Side-chain edits in a minibinder against a Uma2 family endonuclease

The target was a Uma2 family endonuclease from Acidobacteriota.

Target sequence: MSAVLEIQKTAPKTEVFQNGQILDARLISVKEYDQMIEYGILTTKDKVELLYGVIIKKTPKGTKHAALNDLVGEIFREKLRNQIIVRNQNPIVLDDFSEPEPDIVLAKPPREKYFENHPTPEDILLIVEISDTTLGRDRFAKGSAYAKAGIRQYLVLNVAEETVEDYRNPSADGYGSKQTLRKNESFTLDAFPEIEIKVDDLF

Starting binder sequence: GKEELIELLKELEALLDKHPDEFGRLREAVEDVREALENNEPSIEEVKEAQNFYIILHGEVIRKNGHDDIRDVFRRIQQVPN

Predicted starting complex, target first:
């Protein structure tokens, strides 16, 4: 129907509040963001990602974050082998205006699918963010983006508390459920319900 | 500071409560942020960042349906010093 075409005809805009002032901002599409990368306007030195049409700076990662990222990726590869593709800190495309770089994504095989295109929500089985100094962004901003995109399961690994926040039931307004799992507890994977992961194995 | 931000988030919650069909999930998200702030989990800066993304996510509905009061509270949240 015409509503979808109307959404696609104009670049959306938003208000951004800075220092108590309202600024009208033009959102940047994934296509425009990818062109900035292709033409060298943005490089890996910029350490950015695109979220809701806004280019944001990524937070530097410490040694605990890096070690846990490596461990968690290894656990998923071991338990699931060739049933998934584990992506580490590589882009995904959620919609026309968000291209974040989650710490870990479990994507559907085959690997060759991703030579030409980043994974989209239909390709994604799980997103994991490992949160040391970015807990607010991971819980609230990224959580909303992943839920709106329909990502069925989203995990926030809280490094400081040694907990796993398991978000499910995505909708346009956010995830409908959250379960926080601690030492001596475990969770399952929505895409592979027979797989159980113990929190103790992550921390 | 933190106390001012908590009171603004409570004000935002009250305004969102007037429109539960439009903002039920946003209302819950704002409540979660306020409770976390009361427990000193996020910084003021992190709360303000989250609130900016909420206005980005919900801004079309807020603008289209004339919710200037909600928009104003989001603006005032950004005025709280870090």
């Amino acid at each position: 129907m015409s509503a979808v075409l109307e959404i696609q005809k104009t670049a959306p805009k938003t208000e951004v509040f800075q220092n108590g002032q309202i600024l009208d901002a033009r959102l940047i599409s994934v296509k425009e963001y990818d062109q900035m990368i292709e033409y060298g306007i943005l490089t890996t030195k910029d350490k950015v990602e695109l979220l809701y049409g806004v280019i944001i700076k990524k937070t530097p990662k410490g040694t605990k974050h890096a070690a846990l990222n490596d461990l968690v990726g290894e656990i998923f590869r071991e338990k699931l082998r060739n049933q998934i593709i584990v992506r580490n800190q590589n882009p995904i495309v959620l919609d026309d205006f968000s291209e974040p770089e989650p710490d870990i994504v479990l994507a559907k095989p085959p690997r060759e699918k991703y030579f030409e295109n980043h994974p989209t929500p239909e390709d994604i089985l799980l997103i994991v963010e490992i949160s040391d100094t970015t807990l607010g962004r991971d819980r609230f901003a990224k959580g909303s983006a992943y839920a709106k995109a329909g990502i069925r399961q989203y995990l926030v690994l809280n490094v400081a508390e040694e907990t796993v926040e398991d978000y499910r039931n995505p909708s346009a307004d956010g995830y409908g459920s959250k379960q926080t799992l601690r030492k001596n507890e475990s969770f399952t994977l929505d895409a592979f319900p027979e797989i159980e992961i113990k929190v103790d194995d992550l921390f | 500071g933190k106390e001012e931000l908590i009171e603004l988030l409570k004000e935002l919650e009250a305004l969102l409560d007037k429109h539960p069909d439009e903002f039920g999930r946003l209302r819950e998200a704002v409540e979660d942020v306020r409770e976390a702030l009361e427990n000193n989990e996020p910084s003021i800066e992190e709360v303000k960042e989250a609130q900016n993304f909420y206005i980005i996510l919900h801004g079309e509905v807020i603008r289209k349906n004339g919710h200037d009061d909600i928009r104003d509270v989001f603006r005032r949240i950004q005025q709280v010093p870090n």

All structures were computed, and every effect on binding reflects a prediction model's judgment of the interface rather than a measurement.

The first variant changed Arg75 to Phe in binder helix 4 and scored level with the starting design, which remained the parent sequence. Like arginine, the ring lay against target Phe17 and Ile22. It also reached target Gly20, but binder Gln79 lost its contact there, suggesting an even trade.

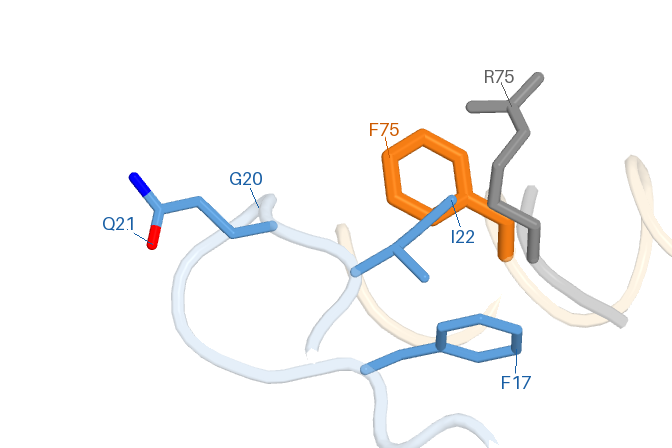
Arg75 to Phe beside target Phe17, Gly20 and Ile22, with the old side chain gray, the new one orange and the target residues blue. The close-ups each come from a single predicted structure, whose polar contacts are dashed; the text counts only contacts that most of the models share.

Tyr54 to Ile, in helix 3, gave a poorer predicted binder. The tyrosine had rested on target Phe140, and without it the binder could not be placed reliably. A shorter, branched side chain probably could not replace the broad contact between aromatic rings.

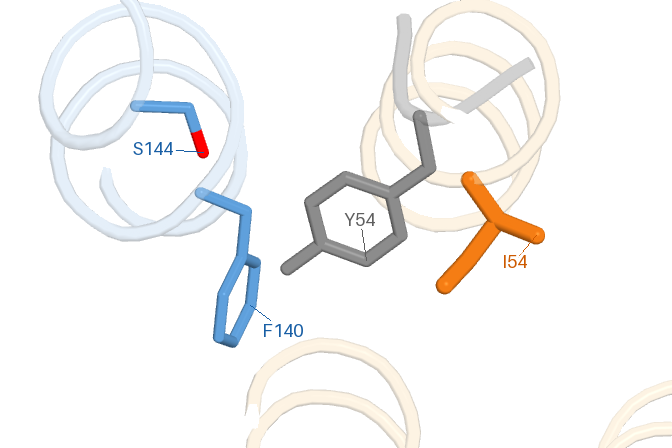
Tyr54 to Ile, overlaid on the parent's pose, near target Phe140 and Ser144.

A variant combining Phe53 to Ile and Leu57 to Met in helix 3 with Arg71 to Lys in helix 4 left predicted binding about the same and was not kept. Ile53 retained target Tyr52 and Ala141 but no longer reached target Leu51 and Ile56. Met57 added target Ser144, while Lys71 preserved the salt bridge to target Glu15 and touched Phe17. Gains and losses may have offset each other.

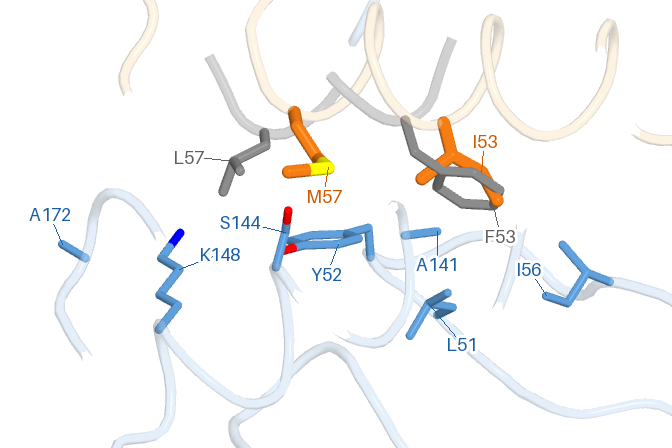
Phe53 to Ile and Leu57 to Met among target Leu51, Tyr52, Ile56, Ala141 and Ser144.

Arg25 to Leu, in a binder loop, was neutral in the calculation, and the parent sequence stood. Both side chains lay against target Asp173. The arginine had formed no salt bridge there, which may be why its charge was dispensable.

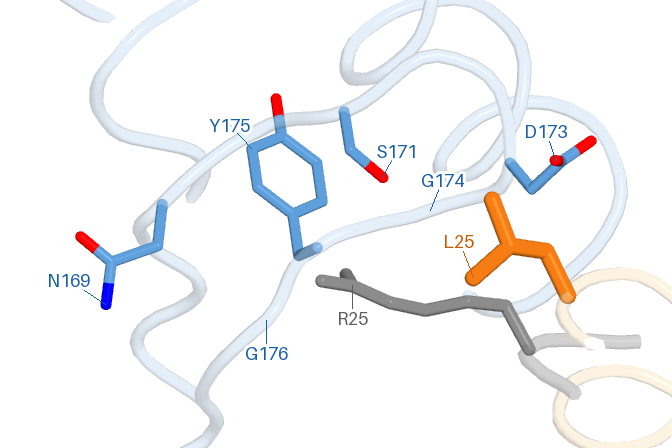
Arg25 to Leu beside target Asp173, Gly174 and Tyr175.

Three edits in helix 4, Arg71 to Gly, Gln78 to Lys and Gln79 to Thr, were together expected to hurt binding. The original residues had met target Glu15, Phe17 and Gly20, respectively, and the variant had no dependable modelled position. Glycine cannot form the salt bridge and tends to destabilize helices, but its share of the loss was not isolated.

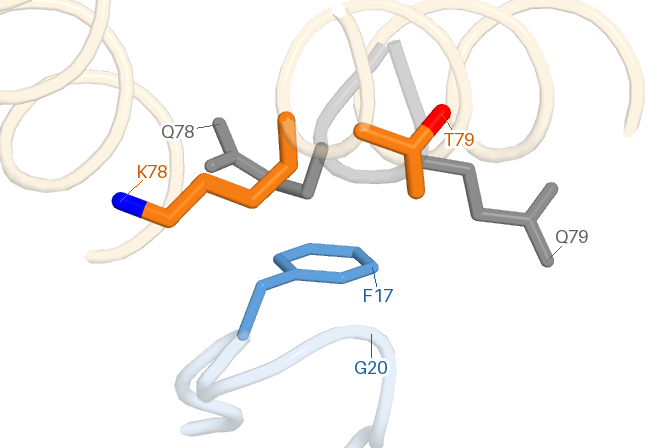
Gln78 to Lys and Gln79 to Thr near target Phe17 and Gly20.

With Glu49 to Thr in helix 3, the design was predicted to bind worse. Glutamate had formed a salt bridge with target Arg137, and the binder's placement became uncertain without it. Short, neutral threonine presumably offered no substitute for that charge pair.

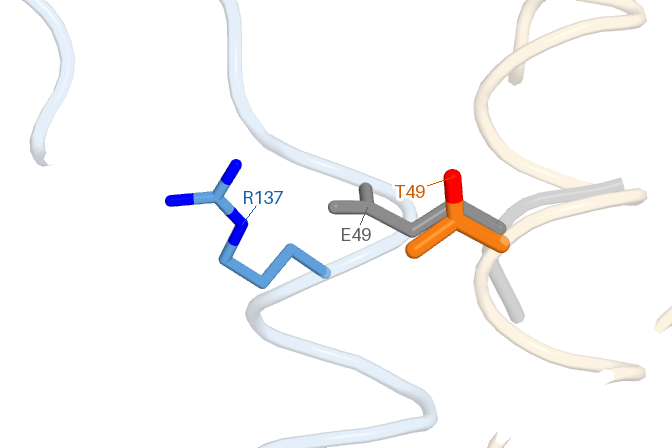
Glu49 to Thr opposite target Arg137.

Pro42 to Ile, in the loop before helix 3, produced a far better predicted binder and became the parent sequence. Proline had made no consistent contact, whereas isoleucine settled against Leu135 and Gly136 in a target helix. Binder Glu46 also gained a hydrogen bond to the Gly136 backbone, and binder Ala36 met target Phe140. The new nonpolar contact, perhaps with relief from proline's rigid backbone, appeared to seat this whole region more closely.

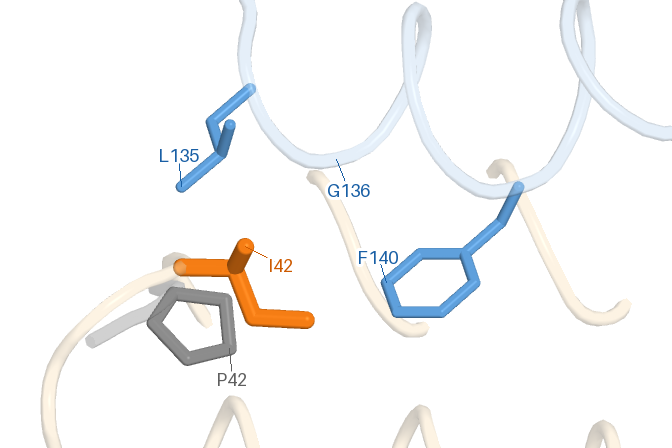
Pro42 to Ile beside target Leu135, Gly136 and Phe140.

The calculation strongly disfavored Leu57 to His in helix 3. Leucine had packed against target Tyr52, and the variant yielded no trustworthy arrangement of the complex. With no new contacts to inspect, the cause remained unclear.

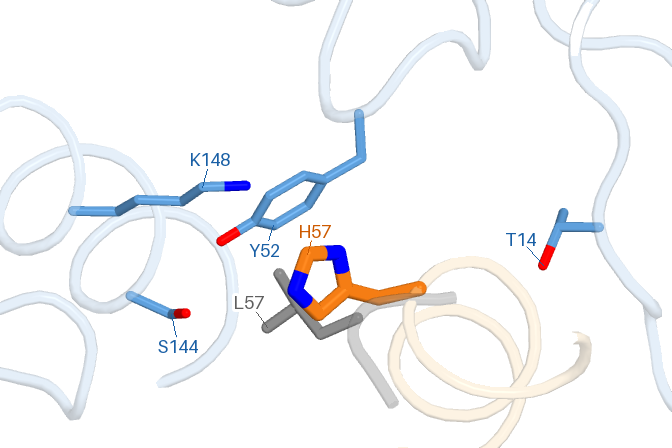
Leu57 to His near target Tyr52, Ser144 and Lys148.

Ala36 to Tyr in helix 2, together with Asn52 to Trp and Ile55 to Trp in helix 3, scored below the parent sequence. Tyr36 kept target Phe140 and added Arg139 and Lys178. Trp52 exchanged a hydrogen bond to the target's Phe17 backbone for contact with Val16 and Val54, and Trp55 gained a hydrogen bond to the backbone of target Glu15. However, binder Ile42 shifted from target Leu135 to Phe140, and binder Ile56 left target Thr14. The combined bulk may have disturbed the existing fit.

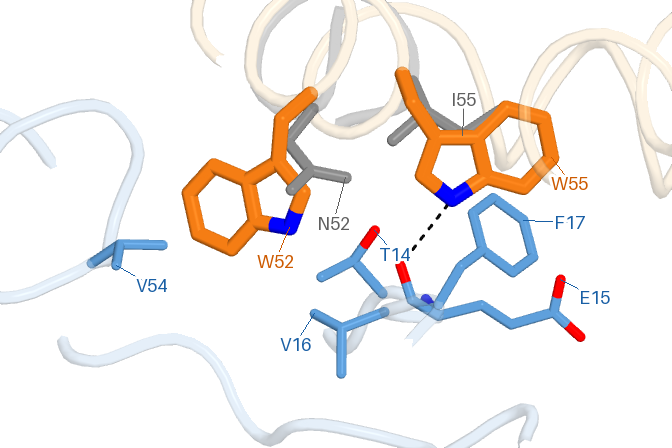
Ile55 to Trp and Asn52 to Trp near target Glu15, Val16, Phe17 and Val54.

Arg75 to Val was predicted to weaken binding. In this parent the arginine lay against target Phe17, whereas valine touched Ile22 instead. New hydrogen bonds from binder Arg25 to target Ser171 and Gly174 evidently did not compensate. Since phenylalanine had been tolerated, position 75 seemed to need enough reach to cover Phe17 more than it needed charge.

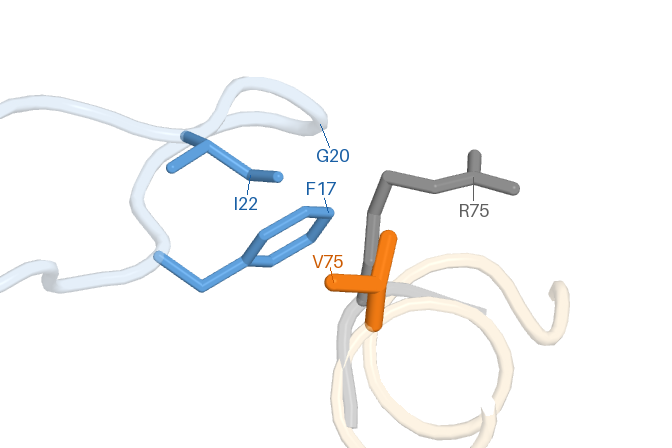
Arg75 to Val beside target Phe17, Gly20 and Ile22.

Asn52 to Phe was favored by the calculation and carried forward. The hydrogen bond to the backbone of target Phe17 gave way to packing against Val16 and Val54 on the target's strands. Covering these nonpolar side chains was probably worth more than the polar bond. Tryptophan had reached the same valines, but its accompanying edits prevented a direct comparison.

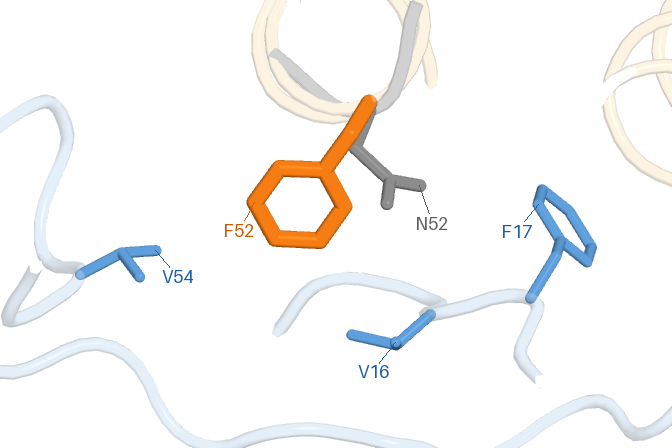
Asn52 to Phe near target Val16, Phe17 and Val54.

At the same position, Phe52 to Pro scored far below the new parent sequence. No reliable complex emerged. Proline removed the ring that had covered the target valines and, lacking a backbone amide hydrogen, probably also distorted helix 3, which carried much of the interface.

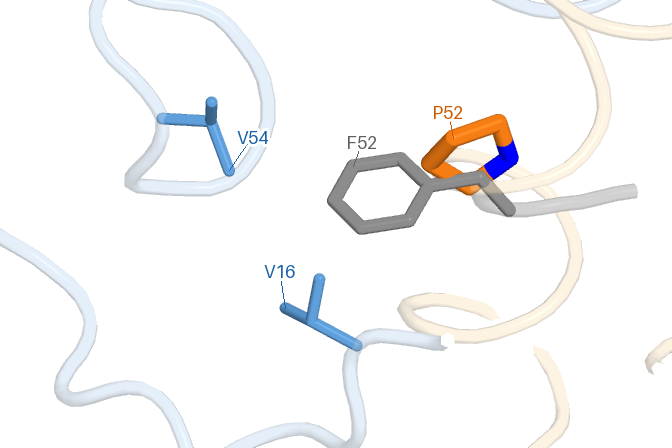
Phe52 to Pro opposite target Val16 and Val54.

Val33 to Met, in helix 2, was expected to help binding and entered the parent sequence. Both residues touched target Phe140, although binder Ala36 and Ala50 now lost contact with that ring. Binder Arg25 gained target Tyr175 and Gly176, while binder Glu41 approached the like-charged target Glu161. Longer, flexible methionine may have fitted Phe140 better, but these mixed changes did not clearly explain the gain.

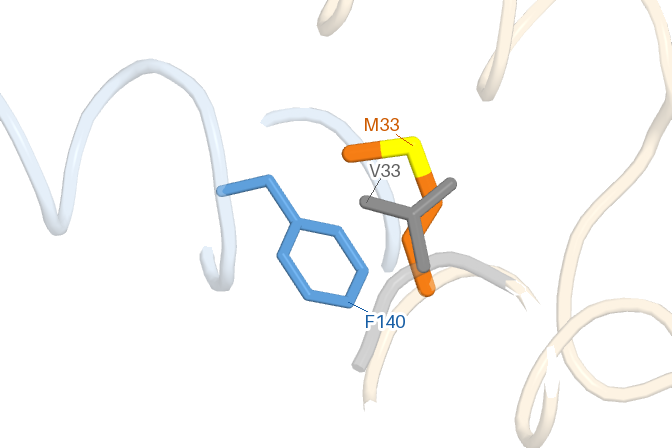
Val33 to Met beside target Phe140.

The variant with Arg25 to Leu, Ile55 to Tyr and Leu57 to His was predicted to bind better, and all three edits were kept. Leu25 stayed against the target loop from Asp173 to Tyr175 but lost Gly176. Tyr55 retained target Phe17 and added packing and a hydrogen bond with Glu15. His57 kept leucine's contacts with target Tyr52 and Lys148 and hydrogen-bonded to the Ala172 backbone. Elsewhere, binder Glu41 no longer sat near target Glu161.

Both new rings could thus pack while supplying a polar partner, though no single edit could be credited. Individually, in earlier parents, Leu25 had been neutral and His57 strongly disfavored, so the value of histidine apparently depended on the surrounding sequence.

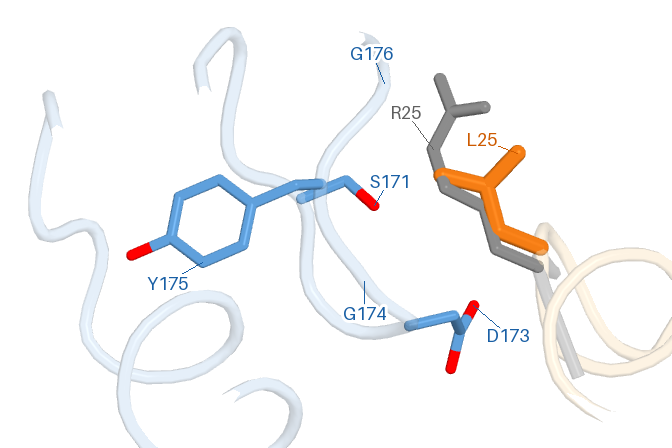
Arg25 to Leu alongside target Asp173, Gly174, Tyr175 and Gly176.

Glu22 to Leu in a loop, Ala36 to Ser in helix 2 and Val61 to Lys in helix 3 together made little predicted difference and were not retained. Positions 22 and 61 had lacked steady contacts; now Leu22 grazed target Asp173 and Lys61 formed a salt bridge with it. Ser36 kept target Phe140 and added a hydrogen bond to Arg139, while binder Leu25 lost target Tyr175. The added polar interactions may have only repaid the cost of displacing water.

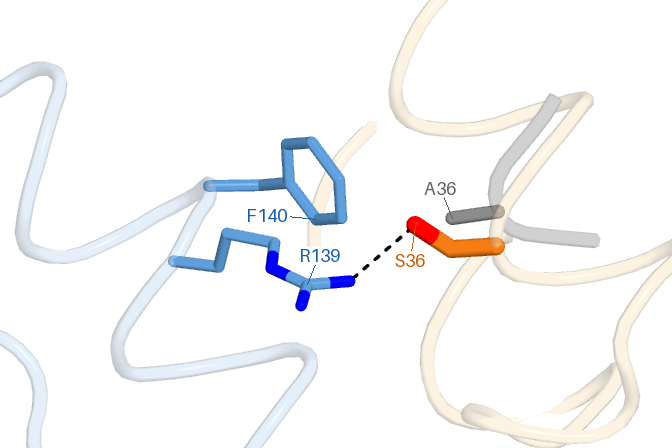
Ala36 to Ser near target Arg139 and Phe140.

Ile56 to Phe, in binder helix 3, made a much poorer predicted binder. The ring kept target Thr14 and Val16 and added Leu27 and Val54, but neighboring binder residues His57 and His58 lost their packing against target Tyr52 and Asp173, respectively. The larger side chain probably pushed the helix out of its fit, even as it touched more of the target itself.

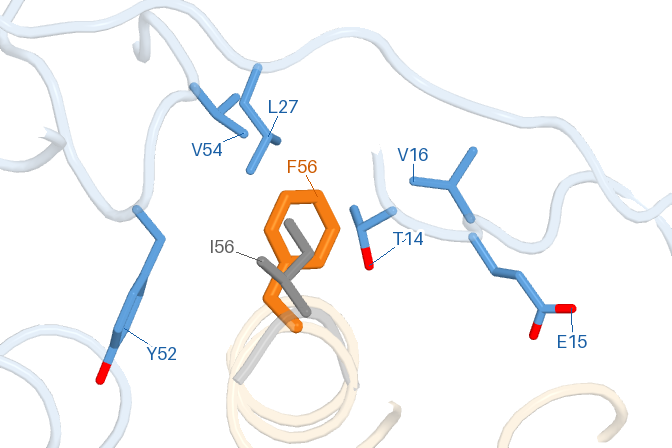
Ile56 to Phe among target Thr14, Val16, Leu27 and Val54.

The combination of Tyr55 to Leu, His57 to Met and Arg75 to Leu was disfavored by the calculation. Leu55 only brushed target Thr14 and Glu15, and Met57 kept target Tyr52 but traded Lys148 for Ser144. Leu75 met target Glu15 and Ile22 in place of Phe17 and Gly20. Losing the hydrogen bonds of Tyr55 and His57, along with coverage of Phe17, plausibly explained the decline, though the edits' contributions could not be separated.

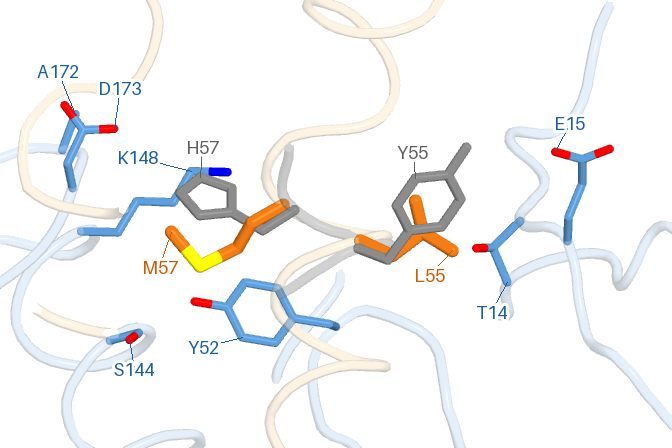
His57 to Met and Tyr55 to Leu near target Glu15, Tyr52, Lys148 and Ala172.

Gln79 to Leu, in helix 4, scored about even with the parent sequence and was not adopted. Leucine kept the contact with target Gly20 and added Asn19, a stretch of loop that probably offered little nonpolar surface to bury.

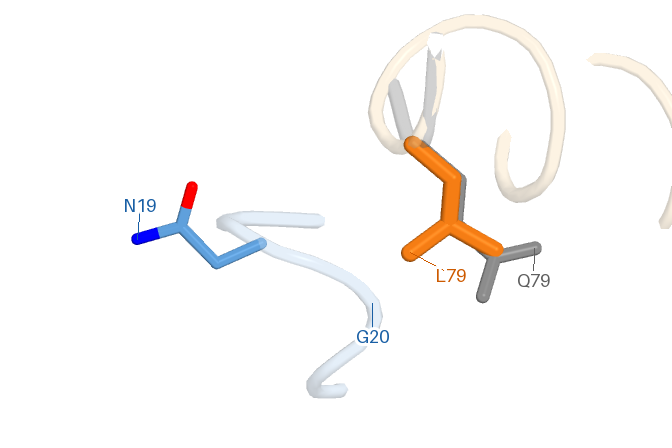
Gln79 to Leu beside target Asn19 and Gly20.

The best design overall carried Arg25 to Leu, Val33 to Met, Pro42 to Ile, Asn52 to Phe, Ile55 to Tyr and Leu57 to His. It was predicted to bind far better than the starting design, with a confidently modelled interface.

Final binder sequence: GKEELIELLKELEALLDKHPDEFGLLREAVEDMREALENNEISIEEVKEAQFFYYIHHGEVIRKNGHDDIRDVFRRIQQVPN

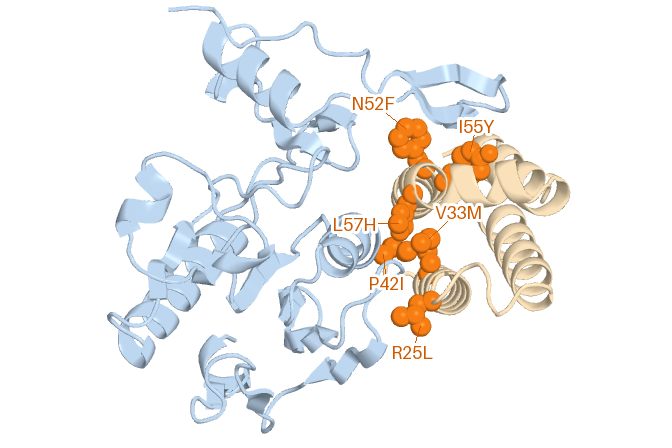
The whole final complex, with the target pale blue, the binder pale orange and the side chains that differ from the start as orange spheres.

Against this target, the predictions favored nonpolar side chains sized to their sites: isoleucine at binder position 42 against target Leu135 and Gly136, phenylalanine at 52 over target Val16 and Val54, and methionine at 33 with tyrosine at 54 around target Phe140. They also favored glutamate at 49 opposite target Arg137, and a side chain at 75 long enough to reach target Phe17. Hydrogen-bonding rings at 55 and 57 were favored as a set with leucine at 25. Binder Phe53 against target Tyr52 and Ala141, and a positive residue at 71 facing target Glu15, supported the modelled interface, though neither position was edited alone.

The predictions argued against proline within helix 3, phenylalanine at 56, short branched residues at 49, 54 or 75, and several bulky rings added at once at 36, 52 and 55. They also disfavored histidine at 57 when it was introduced alone in an earlier parent. Additional contacts did not by themselves improve predicted binding, and appeared most useful when they preserved the fit of neighboring residues.